The target is a metal-sulfur cluster assembly factor from a Latescibacteria bacterium, or possibly one domain of that protein.

Target sequence: MGKDKRNLGDLRHRVLERLKGVQDPELKTDVVSLGLIRELSVDEGGRVHIVFRPTSPLCPLAFKIALDIREAAEEVEGVREVEVEAVDFLWANQLRAFLKGAREDGLT

The starting design is a helical minibinder of 75 residues: SKKRSEKTMIKIFKKMAKAFKEIVEELKKQGDKEKLKEFLKSVRKLFESFVEDAGGNPEVIKEFEKFLEEIIKLA

Structure prediction before any mutation:
């Protein structure tokens, strides 16, 4: 438990650092500096859960941002699975289905 | 950010277009023409971002424009 929590803190930090490479395509600024990352958690199995808040509740650019976030997090050593969710987004259910379908088809 | 292969980007876009068609149908049911117009405008911006990621690849552009036309026709 204690050693695993220290290792998880390191993993969480490395994921966060990698997310600084993900840009909002409209604002051309990274999602971390924009304050879009609202939650970032990791567990002992290398499962990562990320919650982001799109800059607009209507904007489909959130679909591309979510893909880029998941892909960036998946590149970090020790990460085995990434779940990305959006808050304050009208199309969150459609986004969830899209992300699930793309993973199931091996596209991401 | 990472570059995706042409084939993978087209398949991702096809799934995304399916989701966008569902959203267009919902906005039409709500009757909110301004939300629908803003959504379509933003879909175009998203497509442009994917084309940029693809380095202007002509096959990616062709497929994106095909999906965009399908979405606009539903509106």
């Amino acid at each position: 438990m204690g050693k695993d929590k220290r290792n998880l803190g390191d993993l969480r930090h490395r994921v966060l650092e990698r997310l600084k490479g993900v840009q909002d395509p409209e604002l051309k600024t990274d999602v971390v500096s924009l304050g879009l990352i609202r939650e970032l958690s990791v567990d002992e199995g290398g499962r990562v859960h990320i919650v982001f808040r799109p800059t607009s509740p209507l904007c489909p650019l959130a679909f591309k941002i979510a893909l880029d976030i998941r892909e960036a997090a998946e590149e970090v050593e020790g990460v085995r699975e990434v779940e990305v969710e959006a808050v304050d987004f009208l199309w969150a259910n459609q986004l969830r289905a899209f992300l699930k379908g793309a993973r199931e088809d091996g596209l991401t | 950010s990472k570059k995706r292969s042409e084939k993978t980007m087209i398949k991702i876009f096809k799934k995304m277009a399916k989701a966008f068609k569902e959203i267009v149908e919902e906005l039409k049911k709500q009757g909110d023409k301004e939300k629908l117009k803003e959504f379509l405008k933003s879909v175009r911006k998203l497509f442009e971002s994917f084309v940029e990621d693809a380095g202007g690849n002509p096959e990616v552009i062709k497929e994106f424009e095909k999906f965009l036309e399908e979405i606009i026709k539903l509106a």

The site on the target includes a hydrophobic stretch, L58, C59, P60, L61 and F63, with W91 and F98 nearby. Charged residues such as E26, K64, D68, E71 and D105 also line it. The binder meets this surface mainly with its first two helices.

Every structure and binding outcome here is an in silico prediction, with nothing measured at the bench. Each mutant is built on and compared with the template, meaning the best design so far. Mutations are always in the binder.

Problem: Binder K35, on helix 2, rests against target L58. What does K35L do?

Solution: Predicted binding stays about the same. Leucine keeps the L58 contact, which suggests that either side chain offers enough hydrocarbon for it. The template keeps its lysine.

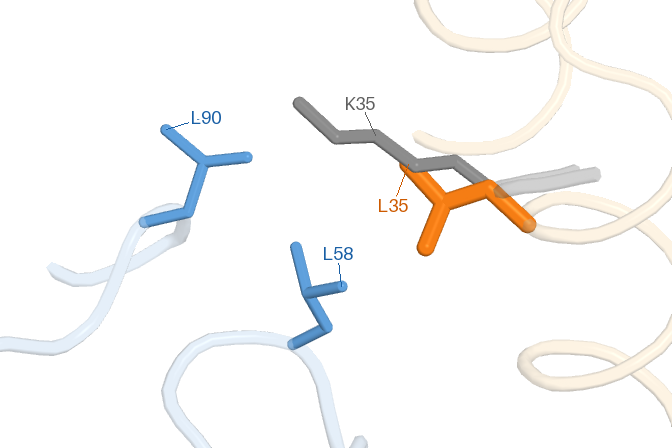
K35L beside target L58 and L90, with the old side chain gray, the new one orange and target residues blue. Throughout, dashed lines are the polar contacts of just the one model drawn; the text goes by what most predictions agree on, which may be fewer bonds.

Problem: Binder K15 lies along target F98, G101, A102 and L107 and forms a salt bridge with D105. Binder F20 touches target P60 and F63, L27 touches W91, and F39 touches P60. How does a mutant with K15N, F20V, L27F and F39Y fare?

Solution: It is expected to be a much weaker binder. N15 retains only target F98 and a hydrogen bond to D105, while V20 has no steady contact. F27 and Y39 keep their partners. Lost hydrophobic coverage is a plausible cause, though no single mutation can be blamed.

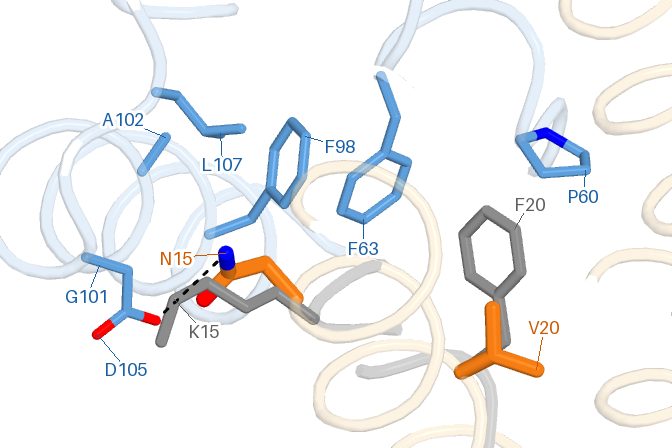
K15N and F20V with target P60, F63, F98 and D105 among the surrounding residues.

Problem: Binder R4 forms salt bridges with target D68 and E71, and L27 touches W91. Binder F50 leans on target K64, which also pairs with binder D53. What follows from R4Q, L27R, F50V and D53Q?

Solution: The set is predicted to weaken binding sharply, and the binder adopts a different pose. Q4 has no steady partner, R27 pairs with target E71, V50 meets W91, and Q53 hydrogen-bonds to Q94. The original salt bridges may have helped fix the orientation.

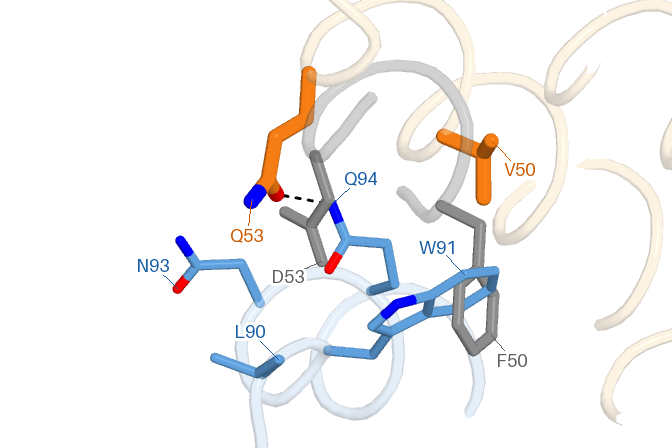
F50V and D53Q near target W91 and Q94, with the old binder laid onto the new pose.

Problem: Binder S49 is a small helix 2 residue touching target P25 and K64. What happens with S49Y?

Solution: This mutation is predicted to strengthen binding. Tyrosine keeps both contacts and adds target E26 and L61, probably because its ring covers surface that serine cannot reach. Elsewhere, binder I12 and F50 pick up target L67, while binder K15 loses some packing. This mutant becomes the template.

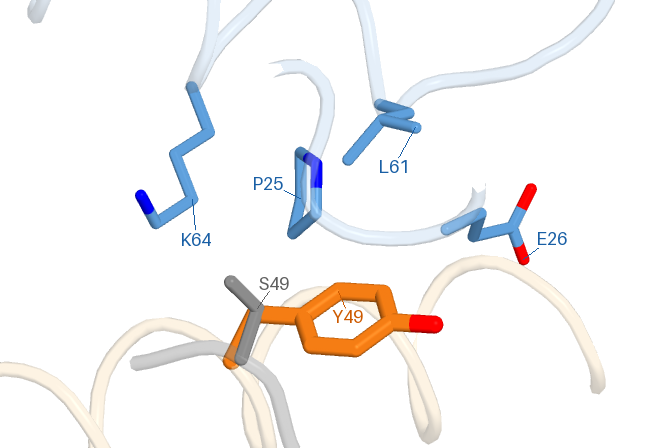
S49Y among target P25, E26, L61 and K64.

Problem: Binder M16 touches target F63 and F98, and A19 touches F63. Binder E26 grazes target W91, and S42 sits against P60. What is the effect of M16A, A19L, E26I and S42F?

Solution: Together they are predicted to diminish binding. A16 keeps only target F98, L19 turns to Q94, A97 and F98, and I26 makes only glancing contact. F42 spreads over target C59, P60 and L61, and binder K15 loses its salt bridge. Neither position 16 nor 19 now covers target F63, which may outweigh the gains.

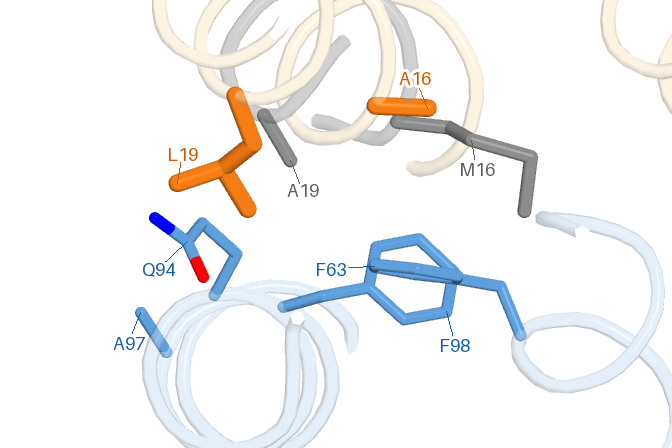
A19L and M16A with target F63, Q94, A97 and F98.

Problem: The template still has S42 against target P60. What does S42D do?

Solution: Binding is predicted to hold roughly steady. Aspartate touches target C59 as well as P60 but forms no salt bridge, so the charge seems merely tolerated. The mutation is not kept.

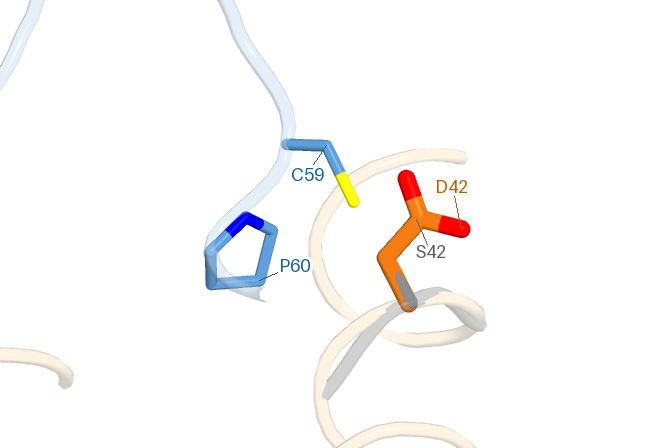
S42D next to target C59 and P60.

Problem: Binder K11 touches target L107, and I12 touches L67, F98 and L107. Binder F39 and L46 both meet target P60, with L46 also reaching L61 and K64. What comes of K11R, I12Y, F39K and L46I?

Solution: A far weaker binder is expected, and the prediction settles on no reliable pose. There are therefore no new contacts to interpret. Placing a charge by the proline while reshaping other hydrophobic side chains may be too disruptive.

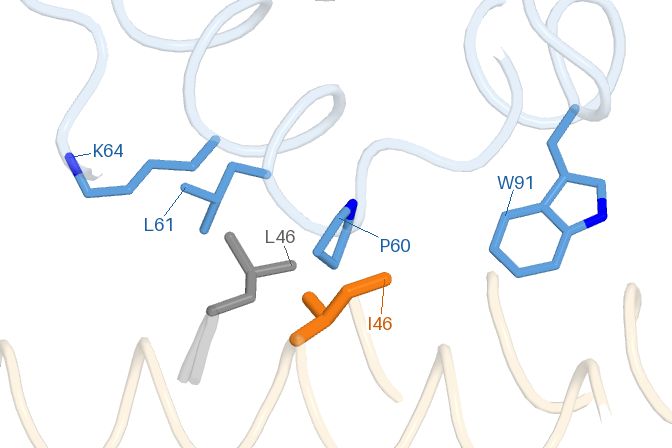
L46I with target P60, L61, K64 and W91.

Problem: Binder E38, on helix 2, has no steady contact with the target. Does E38Q matter?

Solution: Predicted binding hardly moves. Glutamine makes no steady contact either, so the charge here appears unimportant. The template stands.

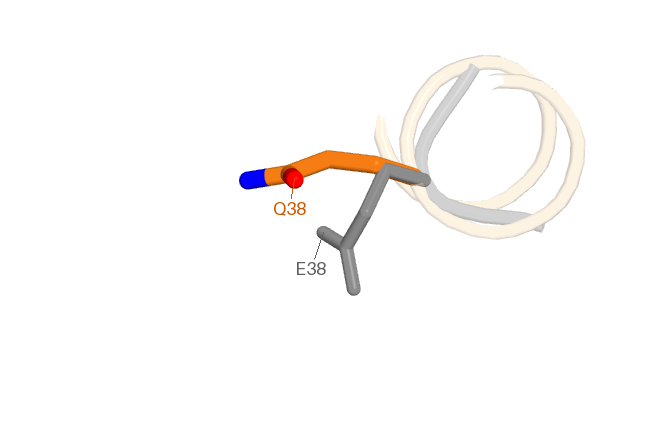
E38Q, with no target residue close enough to draw.

Problem: Binder K35 only brushes target L58 in this template, and L46 covers P60, L61 and K64. Binder Y49 spans target P25, E26, L61 and K64, while F50 touches K64 and L67. How do K35M, L46Y, Y49H and F50W play out?

Solution: The combination is predicted to weaken binding. M35 reaches target L58, L90 and W91, but Y46 trades P60 and K64 for E26 and C59. H49 holds only target P25, W50 holds only K64, and binder R4 loses its bridge to D68. Giving up the tyrosine's broad contact at 49 likely contributes.

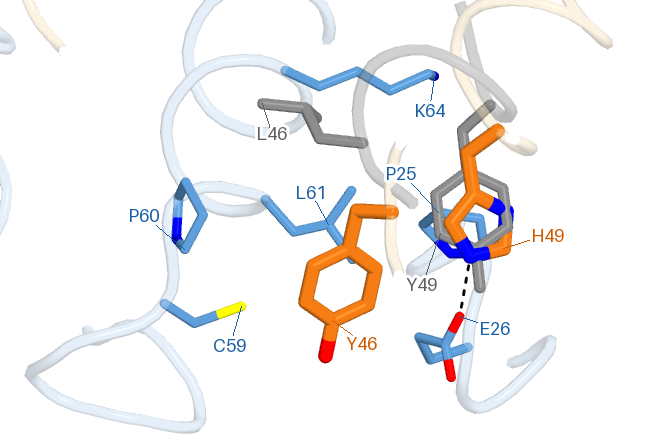
Y49H and L46Y with target P25, E26, C59, P60, L61 and K64.

Problem: Binder K15 now touches target F98 and G101 and pairs with D105. Binder S42 meets target P60, F50 meets K64 and L67, and N57 has no steady partner. What do K15L, S42D, F50M and N57D do together?

Solution: They are predicted to boost binding. L15 gives up the salt bridge and lies against target F98, G101 and A102, a largely nonpolar patch that may suit leucine. D42 adds target C59, M50 keeps only K64, and D57 makes no steady contact. S42D alone made little difference, so the gain probably involves the others, but none is isolated. All four enter the template.

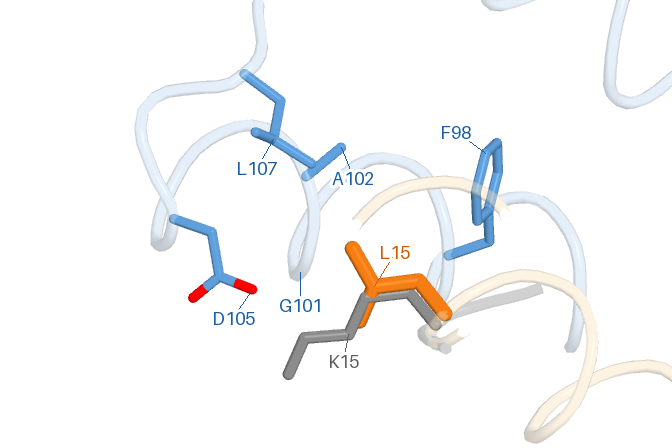
K15L with target F98, G101, A102, D105 and L107.

Problem: Binder F39 and V43 both touch target P60. Binder Y49 spans target P25, E26, L61 and K64, and M50 rests on K64. What is the result of F39M, V43I, Y49F and M50R?

Solution: This mutant is expected to be a much weaker binder. M39, I43 and F49 keep the old partners, and M39 adds target W91. R50 forms a salt bridge with target D68, while binder R4 loses its own. The arginines may compete, but the contacts do not clearly explain so large a drop.

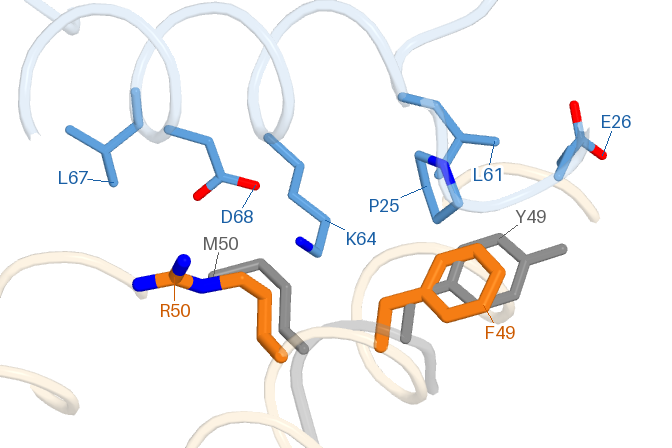
Y49F and M50R with target P25, E26, L61, K64, L67 and D68.

Problem: Binder K3 sits in the opening loop with no steady target contact. What does K3N change?

Solution: Very little changes in predicted binding. Asparagine also finds no lasting partner, and the template keeps K3.

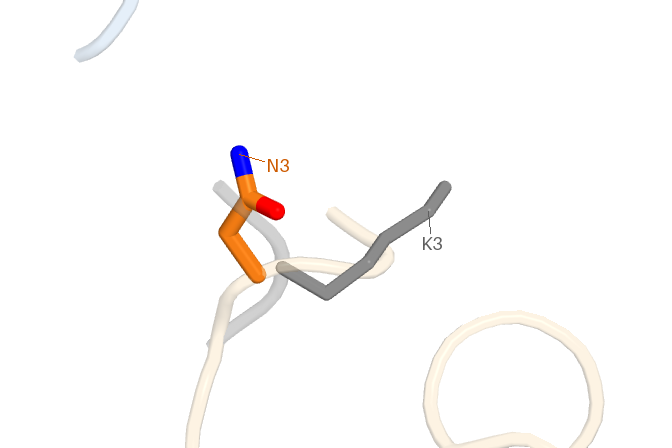
K3N, with no target residue within drawing range.

Problem: The ring of binder F39 lies against target P60. What happens with F39R?

Solution: This one mutation is predicted to diminish binding greatly. Arginine leaves P60 for target L58 and W91, while binder K35 loses L58 and D42 loses C59. Aromatic rings stack well on proline, and a flexible charged chain is probably a poor substitute. The earlier mutants with tyrosine, lysine or methionine here also fared badly, though each carried other changes.

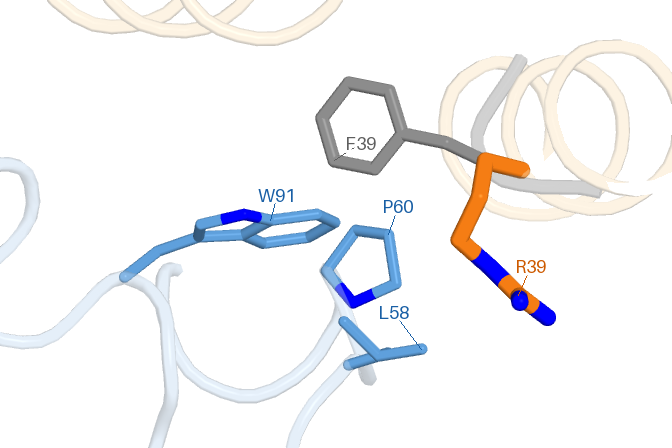
F39R with target L58, P60 and W91.

Problem: Binder E26 and L27 both touch target W91, K35 touches L58, and V43 touches P60. Where do E26W, L27S, K35W and V43W lead?

Solution: They are predicted to weaken binding severely, leaving no dependable pose. Three new tryptophans may crowd the interface, particularly around target P60, but no contacts are available to check that idea.

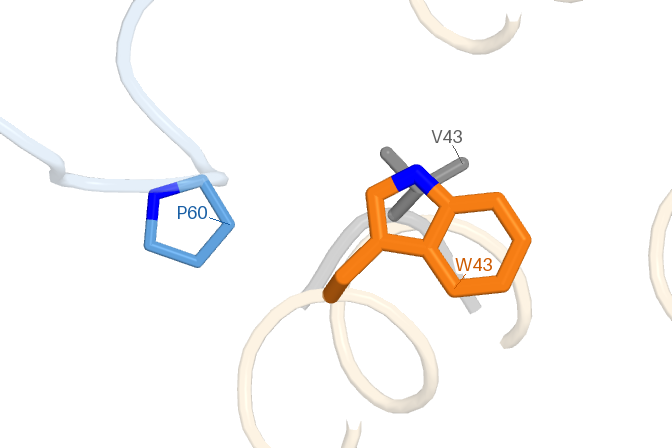
V43W beside target P60.

Problem: Binder D53 forms a salt bridge with target K64 and lies near the like charge of D68. What does D53E do?

Solution: The mutant is expected to bind about as well as the template. Glutamate preserves both the attraction and the nearby repulsion, so either acid appears to serve despite small contact shifts elsewhere. D53 stays.

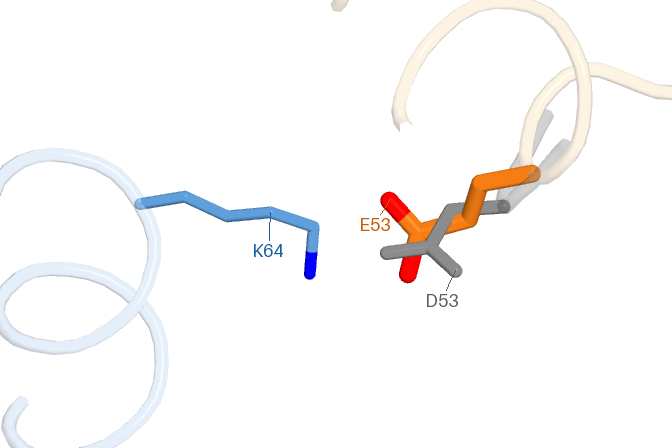
D53E with target K64.

Problem: Binder L27, on helix 1, sits against target W91. How does L27I compare?

Solution: No real change in binding is predicted. Isoleucine also touches W91, suggesting that the ring accepts either aliphatic shape. L27 is retained.

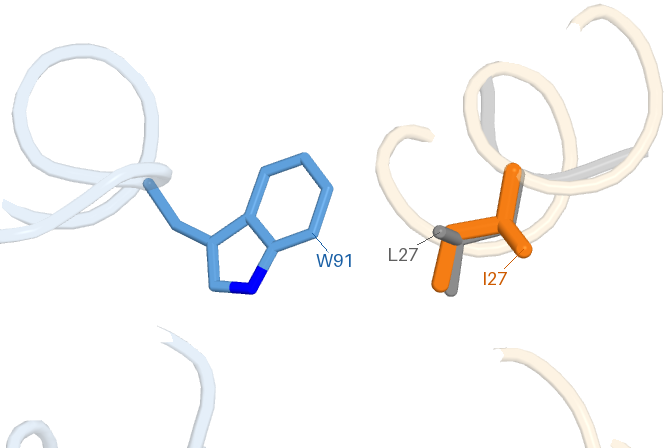
L27I against target W91.

Problem: Binder E22 only skims target Q94. What is the effect of E22S?

Solution: Predicted binding remains level. Serine makes similarly faint contact, so this position seems to contribute little. The template is unchanged.

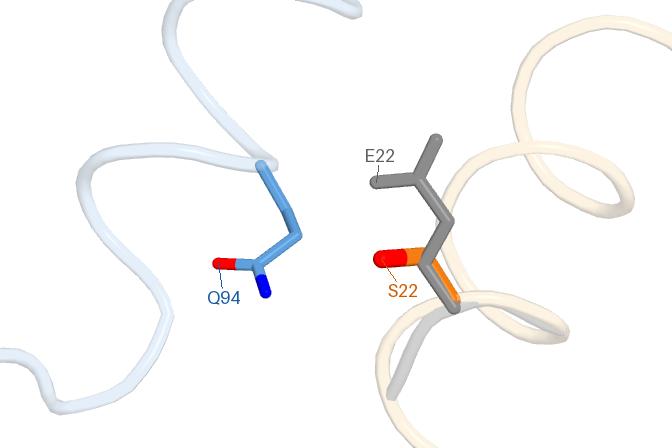
E22S near target Q94.

Problem: Binder F20 touches target P60 and F63, and I23 touches F63, W91 and Q94. Binder L27 meets target W91, while L46 covers P60, L61 and K64. What do F20W, I23V, L27M and L46G do?

Solution: The four are predicted to diminish binding by a wide margin. W20 keeps its partners and hydrogen-bonds to the backbone of target P60, and M27 still meets W91. However, V23 loses target F63, and G46 merely grazes L61. Glycine probably leaves a gap and may destabilize the helix, though its share of the loss is unknown.

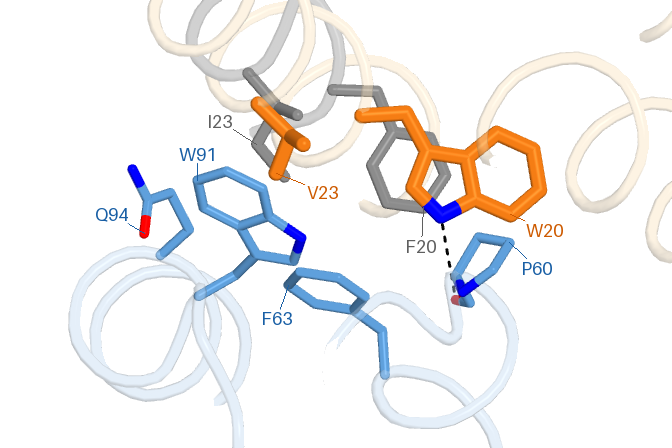
I23V and F20W with target P60, F63, W91 and Q94.

Problem: Binder E69, on helix 3, makes no steady target contact. Does E69N alter anything?

Solution: Binding is predicted to be essentially unchanged. Asparagine likewise stays out of the interface, and the mutation is not kept.

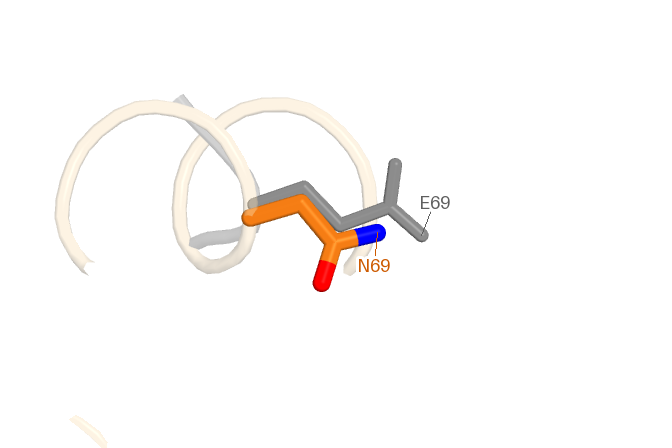
E69N, with no target residue near enough to show.

The best design carries S49Y together with K15L, S42D, F50M and N57D. It is expected to be a stronger binder than the starting design, and its interface is modelled with confidence.

Final sequence: SKKRSEKTMIKIFKLMAKAFKEIVEELKKQGDKEKLKEFLKDVRKLFEYMVEDAGGDPEVIKEFEKFLEEIIKLA

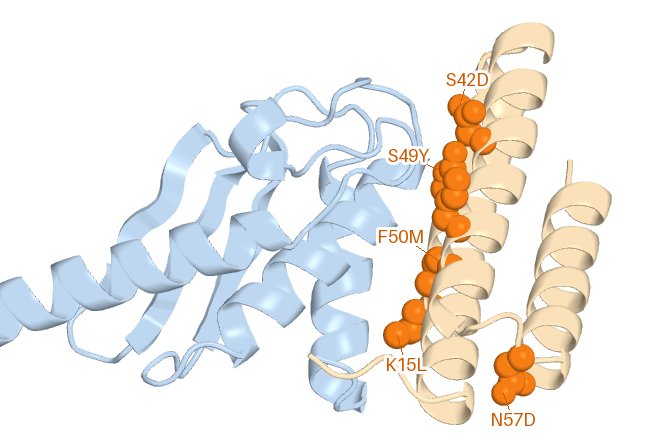
The final complex, with the target pale blue, the binder pale orange and side chains that differ from the start as orange spheres.

For this target, the predictions favor close hydrophobic packing around its P60 and F63. Binder F20, F39, V43 and L46 surround the proline, while M16, A19, F20 and I23 cover the phenylalanine. The clearest single-mutation evidence supports phenylalanine at 39, and tyrosine over serine at 49, where it spans target P25, E26, L61 and K64.

They also favor leucine or isoleucine at binder position 27, against target W91. Binder L15 and M50 belong to the best combination, though their separate value is untested. The final design keeps salt bridges from binder R4 to target D68 and E71, from K45 to E26, and from D53 to K64, where glutamate does about as well. Binder positions 3, 22, 38 and 69 tolerate the polar replacements tried, with no predicted gain.

The predictions argue most directly against arginine at 39. With less certainty, since the evidence comes from combined mutations, they discourage shrinking the side chains at 16, 20, 23 or 46, adding several bulky rings at once, or removing the charges at 4 and 53 together.